Engineer: Which surface does this minibinder cover on its target, a DUF4406 domain-containing protein?

Target sequence: MKIYIAGKITGEPNYKEKFDIAATSLEAQGHIVLNPAELPEGMLPADYMRICFAMIDTADAIYLLKGWCSSSGASIERNYAMYTGKSILTEGE

Starting binder, 68 residues: SRLKRELRRIKREAPGMSADALFALAKKYNQLLFAQPDIYSADGRELHRIIKFLVQATKRKRRAAANQ

Here is the predicted structure of the unmutated complex.
């Protein structure tokens, strides 16, 4: 499958490591991963959301990292994935 | 440490391994990582480095095969 990773970035220590561990694990299971933590830093929140919605549109599923529900960006992405008929996967389930 | 030595050995051996063998090894180390009590421990981070190398090596070999 093509899988988009969603989780807390703002205010999350080591978020790049958490996203990278998840991405590597999903790739080791044979999936193609769309990882927003690899996007360049320094853009506006709306710029990231525009790009990330395009990644979600491309994906078959969204993979929600633990702690995602405390992130407004990840919550928006999860709702978008649900509305557009993507499979919802949660870390640890 | 043992896991750092394992990664050095894997890096030496990987050029002679098939993509399927590299991927099978990546899956094995991934299982070991998620058997750790803390995946963010020193050992967990070293296992992650091994898996990441193996996944990337697998992808490089598969790309090379697709271009033939």
């Amino acid at each position: 499958m093509k899988i988009y990773i969603a989780g807390k970035i703002t205010g999350e220590p080591n978020y790049k490591e958490k996203f990278d561990i998840a991405a590597t694990s999903l790739e080791a299971q044979g999936h193609i991963v769309l990882n927003p933590a690899e996007l360049p830093e320094g853009m506006l929140p709306a710029d990231y959301m525009r790009i990330c919605f395009a990644m979600i549109d491309t994906a078959d599923a969204i993979y929600l990292l633990k702690g995602w529900c405390s992130s407004s960006g990840a919550s928006i992405e999860r709702n978008y994935a649900m509305y557009t008929g993507k499979s919802i996967l949660t870390e640890g389930e | 440490s043992r896991l750092k030595r394992e990664l050095r050995r894997i890096k030496r051996e990987a050029p002679g391994m098939s993509a399927d063998a590299l991927f099978a090894l990546a899956k094995k180390y991934n299982q070991l990582l998620f058997a750790q009590p803390d995946i963010y421990s020193a050992d967990g981070r070293e296992l992650h480095r091994i898996i990441k190398f193996l996944v990337q090596a697998t992808k490089r070999k598969r790309r090379a095969a697709a271009n033939q």

Analyst: It covers a helical face with acidic residues, E17, D20 and E27, set around I21, T24, S25 and A28. The binder meets it with its second and third helices and the loop between them. Every structure and outcome here is computed, and none has been checked by experiment. Each candidate is compared with the parent, the best design up to that point.

Engineer: What does H48K do in the binder's third helix?

Analyst: It reduces predicted binding, so histidine stays. H48 hydrogen-bonds to target D20 and rests against D20, I21 and T24. Lysine keeps those neighbours and forms a salt bridge with D20, while binder I39 and Y40 gain contacts with target I21 and E17. These apparent gains don't explain the loss.

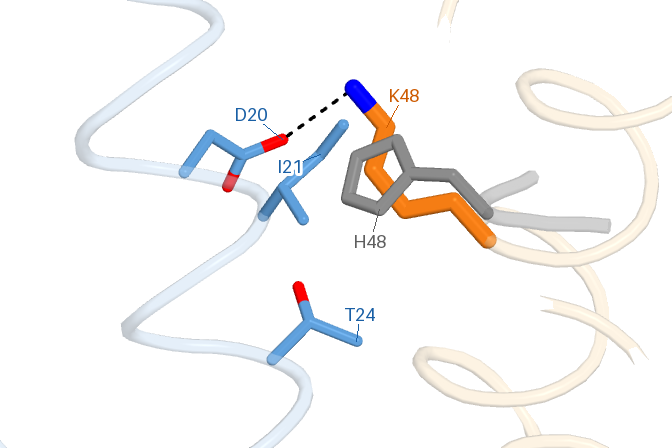
H48K beside target D20, I21 and T24, with the old side chain gray, the new one orange and target residues blue. In every panel, a dashed line is a polar contact in that particular model; the discussion ignores those that don't recur across predictions.

Engineer: And N30Y, in the second helix?

Analyst: Predicted binding is sharply reduced, and the mutation is dropped. Asparagine hydrogen-bonds to target S25 and fits against S25 and A28. With tyrosine, the binder cannot be placed reliably on the target, possibly because the ring needs more room than this spot offers.

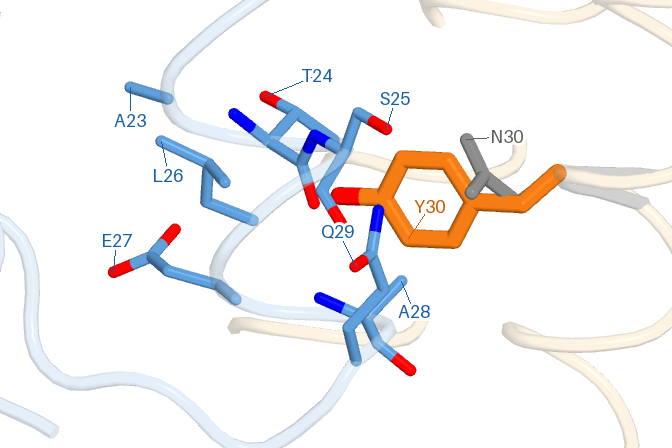
N30Y laid onto the parent's pose, with target residues A23 through Q29.

Engineer: How about F34M, a turn further along?

Analyst: Predicted binding is greatly improved, making this candidate the parent. Phenylalanine lies against target S25, whereas methionine only grazes S25 and Q29. A flexible chain may sit more easily than a bulky ring beside these polar residues, though the contacts alone don't account for so large a gain.

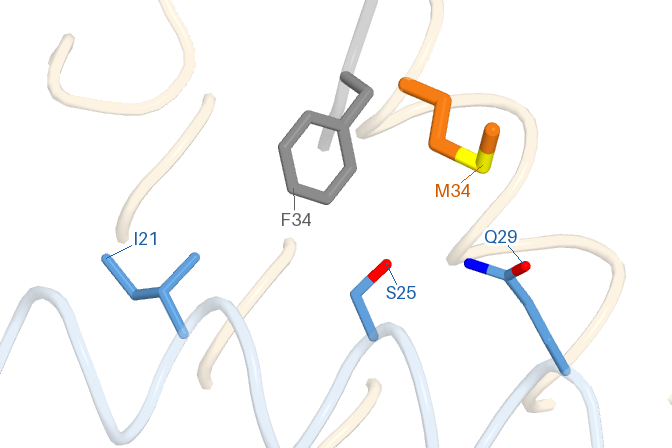
F34M with target I21, S25 and Q29.

Engineer: What comes of D38S in the binder's loop?

Analyst: Predicted binding is reduced, so aspartate remains. Neither side chain makes lasting contact with the target, and although binder I39 now leans on target I21, that leaves the decline unexplained.

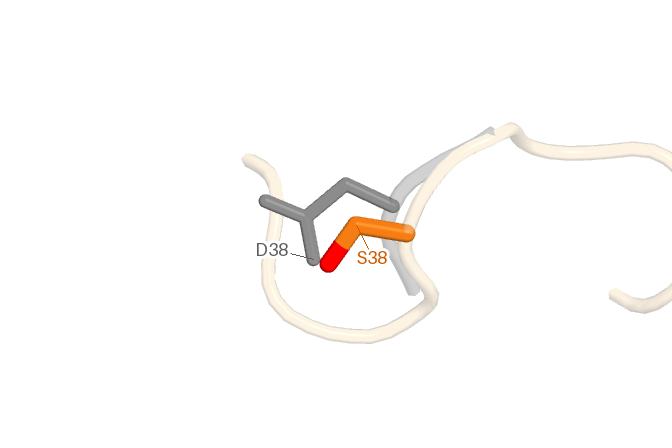
D38S, with no target residue near enough to draw.

Engineer: What about H48F?

Analyst: It leaves predicted binding essentially unchanged, and the parent keeps histidine. In this parent, H48 hydrogen-bonds to both D20 and T24 of the target. Phenylalanine gives up those bonds but still covers D20, I21 and T24, suggesting that a well-seated ring can make up for them.

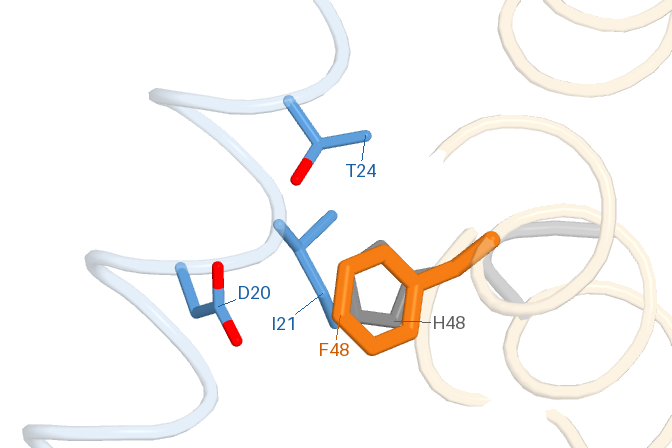
H48F with target D20, I21 and T24.

Engineer: How does I39K fare in the loop?

Analyst: Predicted binding is improved, and the parent now carries F34M+I39K. Isoleucine only brushes target I21 and E91. Lysine forms a salt bridge with E91, which lies in a target loop. Its long, positively charged side chain probably turns a marginal position into a useful anchor.

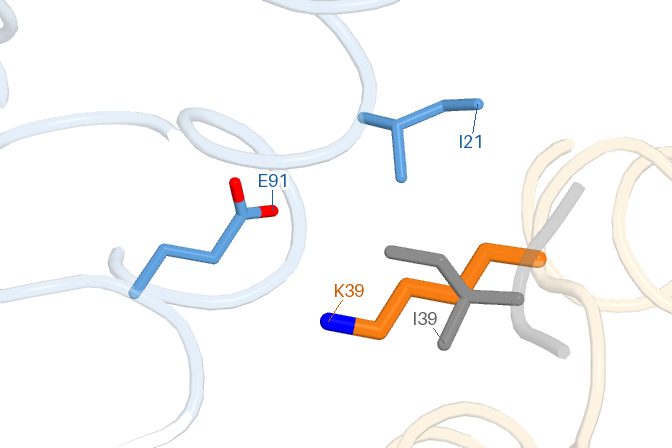
I39K with target I21 and E91.

Engineer: And Q31A, in the second helix?

Analyst: There is no real change in predicted binding, so glutamine is retained. Neither residue engages the target consistently, which fits a position that contributes little to the interface.

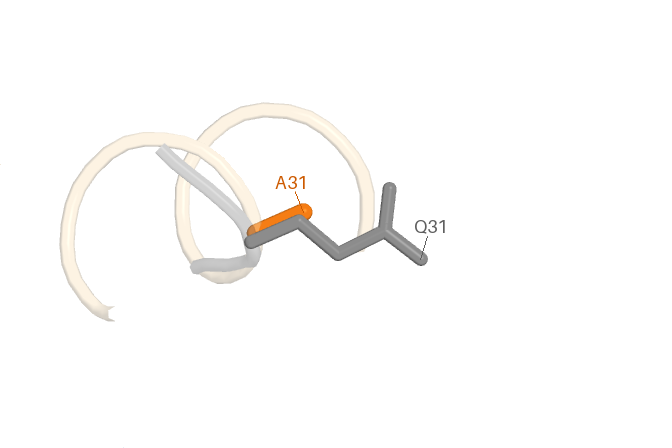
Q31A, with no target residue close enough to show.

Engineer: What happens with K39L?

Analyst: This candidate has reduced predicted binding and is set aside. The salt bridge to target E91 disappears, and leucine merely skims I21 and E91, as isoleucine does. With both hydrophobic residues trailing lysine, the charge pair is the likely advantage at this loop position.

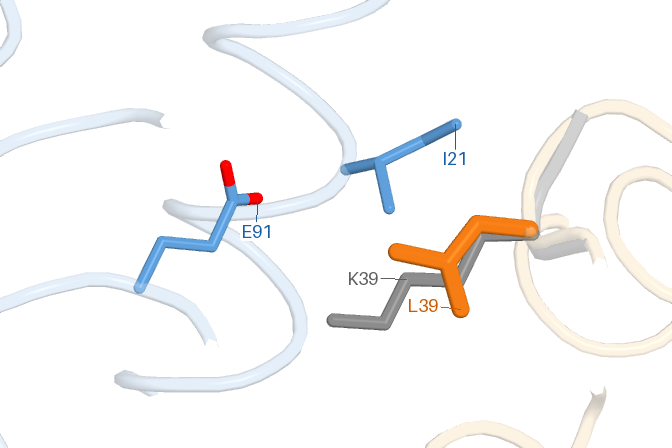
K39L with target I21 and E91.

Engineer: What does K27A do in the second helix?

Analyst: Predicted binding stays about level, and the parent stands. Lysine and alanine each make only glancing contact with target A28. This lysine has no acidic partner on the target, so there seems to be little to lose by trimming it.

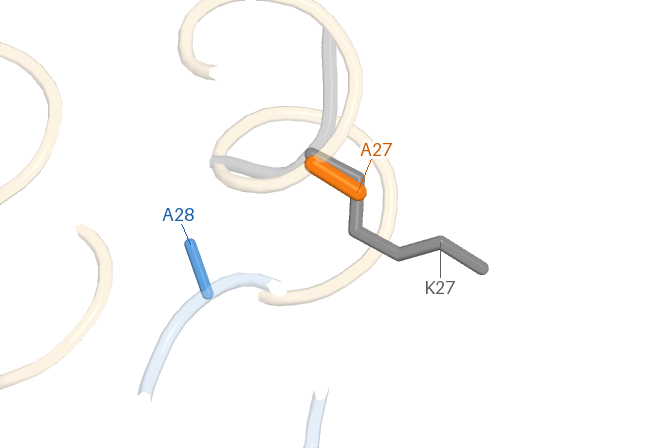
K27A beside target A28.

Engineer: And K52Q, in the third helix?

Analyst: Predicted binding is reduced, so lysine stays. K52 forms a salt bridge with target D20, while neutral glutamine just reaches T24. Binder H48 also loses its hydrogen bond to D20. The lysine may therefore both attract the aspartate and help hold it where histidine can bond to it.

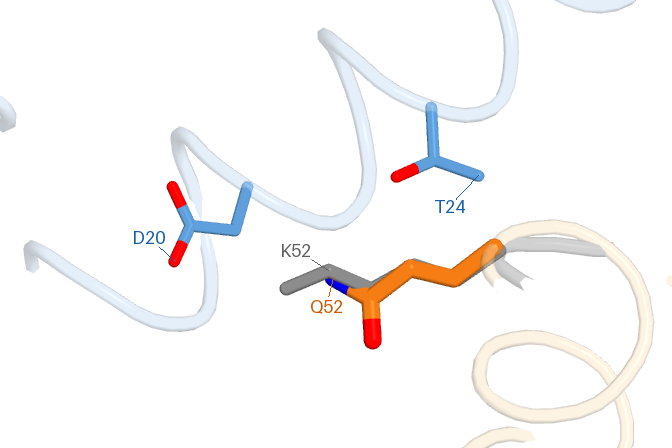
K52Q with target D20 and T24.

Engineer: How does H48F compare now that the parent includes K39?

Analyst: Again predicted binding is about the same, and histidine is kept. Here H48 hydrogen-bonds to target D20 and T24 and sits against I21 and T24. Phenylalanine lies against all three without hydrogen bonds, so either ring appears to serve in both parents.

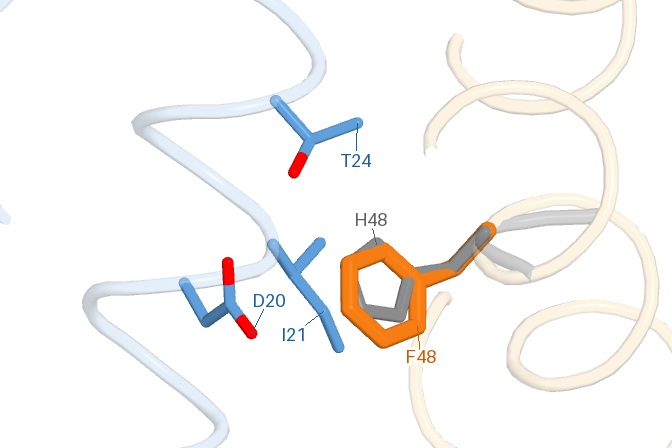
H48F shown with target residues D20, I21 and T24.

Engineer: What about F23R, in the second helix?

Analyst: The mutation reduces predicted binding and is not carried forward. Phenylalanine rests on target A28 and G30, and arginine trades that for a hydrogen bond to the backbone of target Q29. Alanine and glycine leave a shallow surface that probably suits a flat, nonpolar ring better than a flexible, charged chain.

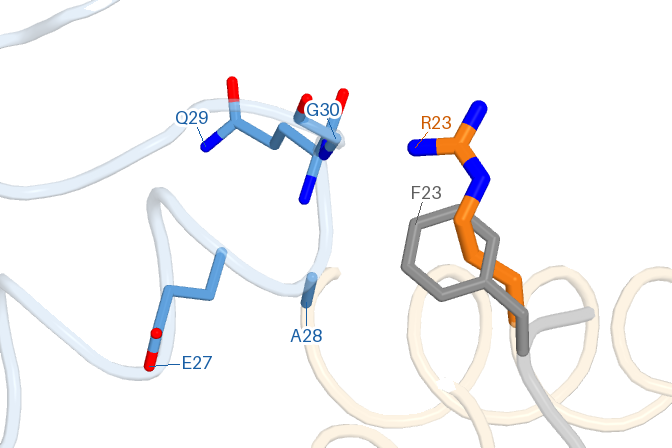
F23R with target E27, A28, Q29 and G30.

Engineer: How does H48I turn out?

Analyst: Predicted binding is greatly reduced, leaving the parent in place. Isoleucine still touches target I21 and T24 but cannot make the hydrogen bonds to D20 and T24. Nearby, binder R45 stops packing against target E17, and binder Y40 starts. Phenylalanine lacks the same bonds at no clear cost, so the likelier problem is isoleucine's branched shape, which also misses D20.

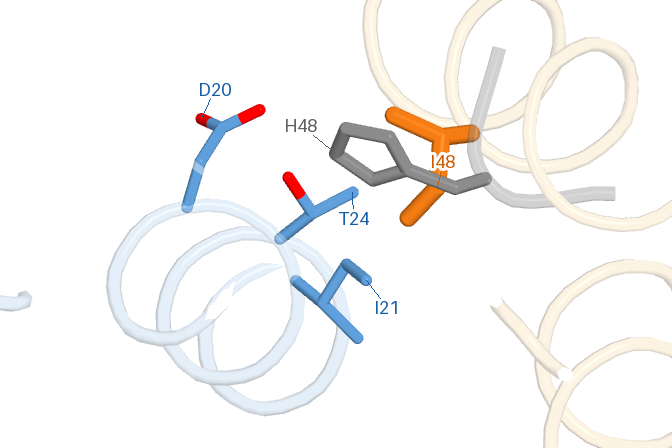
H48I with target D20, I21 and T24.

Engineer: And H48N?

Analyst: With asparagine, predicted binding is reduced, so H48 remains. The hydrogen bonds to target D20 and T24 survive, as does the packing against I21 and T24, so the contacts don't reveal the cause. Taken with the lysine, isoleucine and phenylalanine results, it suggests that an aromatic ring matters more here than hydrogen bonding.

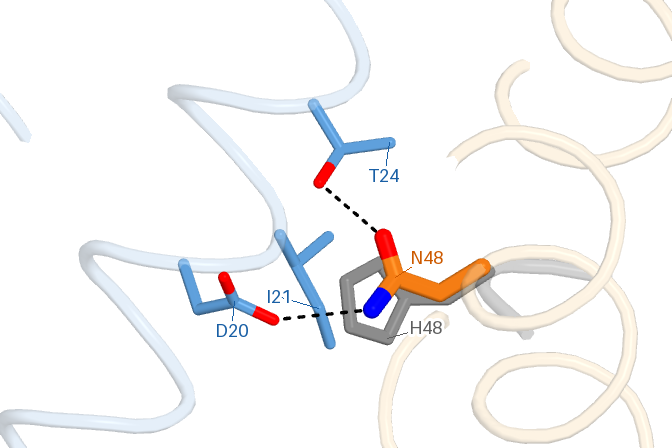
H48N with target D20, I21 and T24.

Engineer: What does K52G do?

Analyst: It lowers predicted binding, and lysine is retained. Glycine loses the salt bridge to target D20 and hardly meets T24, while binder H48 loses its hydrogen bonds to both. Glycine can also loosen a helix, but the missing charge is the explanation that would cover K52Q as well.

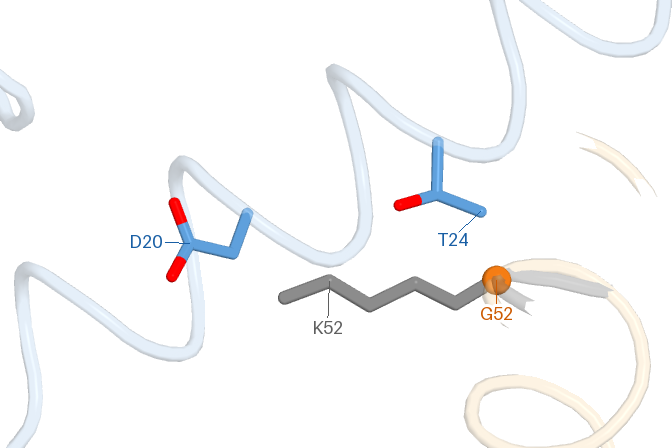
K52G with target D20 and T24.

Engineer: How about N30H, in the second helix?

Analyst: Predicted binding is reduced by a wide margin, so asparagine stays. Histidine preserves the hydrogen bond to target S25 and the contacts with S25 and A28. It also reaches target Q29, and binder K52 gains packing against target D20. No lost contact explains the drop, but tyrosine also fares badly here, which suggests that a ring is too bulky.

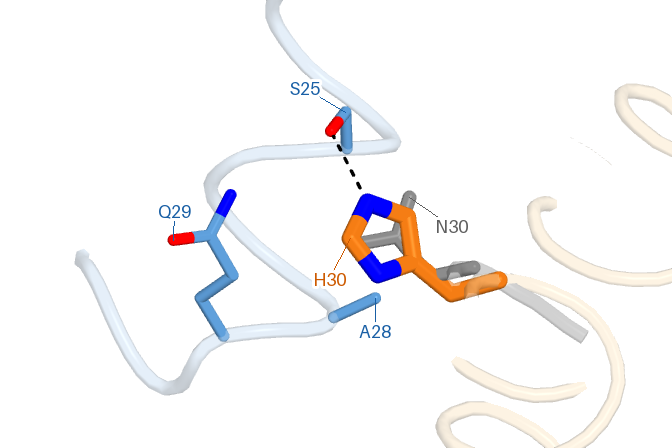
N30H with target S25, A28 and Q29.

Engineer: Which design comes out best overall?

Analyst: F34M+I39K, which has a confidently modelled interface and greatly improved predicted binding over the start.

Its sequence: SRLKRELRRIKREAPGMSADALFALAKKYNQLLMAQPDKYSADGRELHRIIKFLVQATKRKRRAAANQ

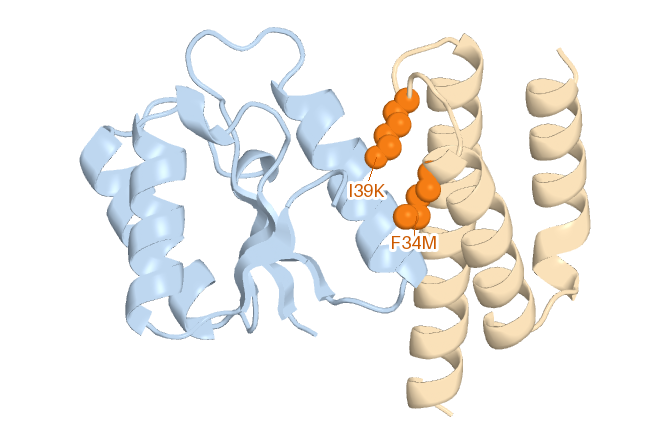
The final complex, with the target pale blue, the binder pale orange and the side chains from F34M+I39K as orange spheres.

Engineer: So what does this target want from a binder?

Analyst: The predictions favor positive side chains facing its acidic residues: binder K39 with target E91, and K52 with D20. Binder R45 and K59 likewise pair with target E17 and E27, while binder Y40, I51 and V55 pack along the helix, though no candidate tests those five.

Elsewhere, shape seems to count most. The predictions favor histidine or phenylalanine at binder position 48, over target I21 and T24, and phenylalanine over arginine at 23, against target A28 and G30. Near target S25, they prefer compact asparagine at binder position 30 and flexible methionine at 34.

They argue against rings at 30 or 34, neutral replacements at 39 or 52, and lysine, isoleucine or asparagine at 48. Binder positions 27 and 31 tolerate alanine, but D38 is preferred to serine despite having no steady partner. Extra contacts alone are no guarantee of better predicted binding.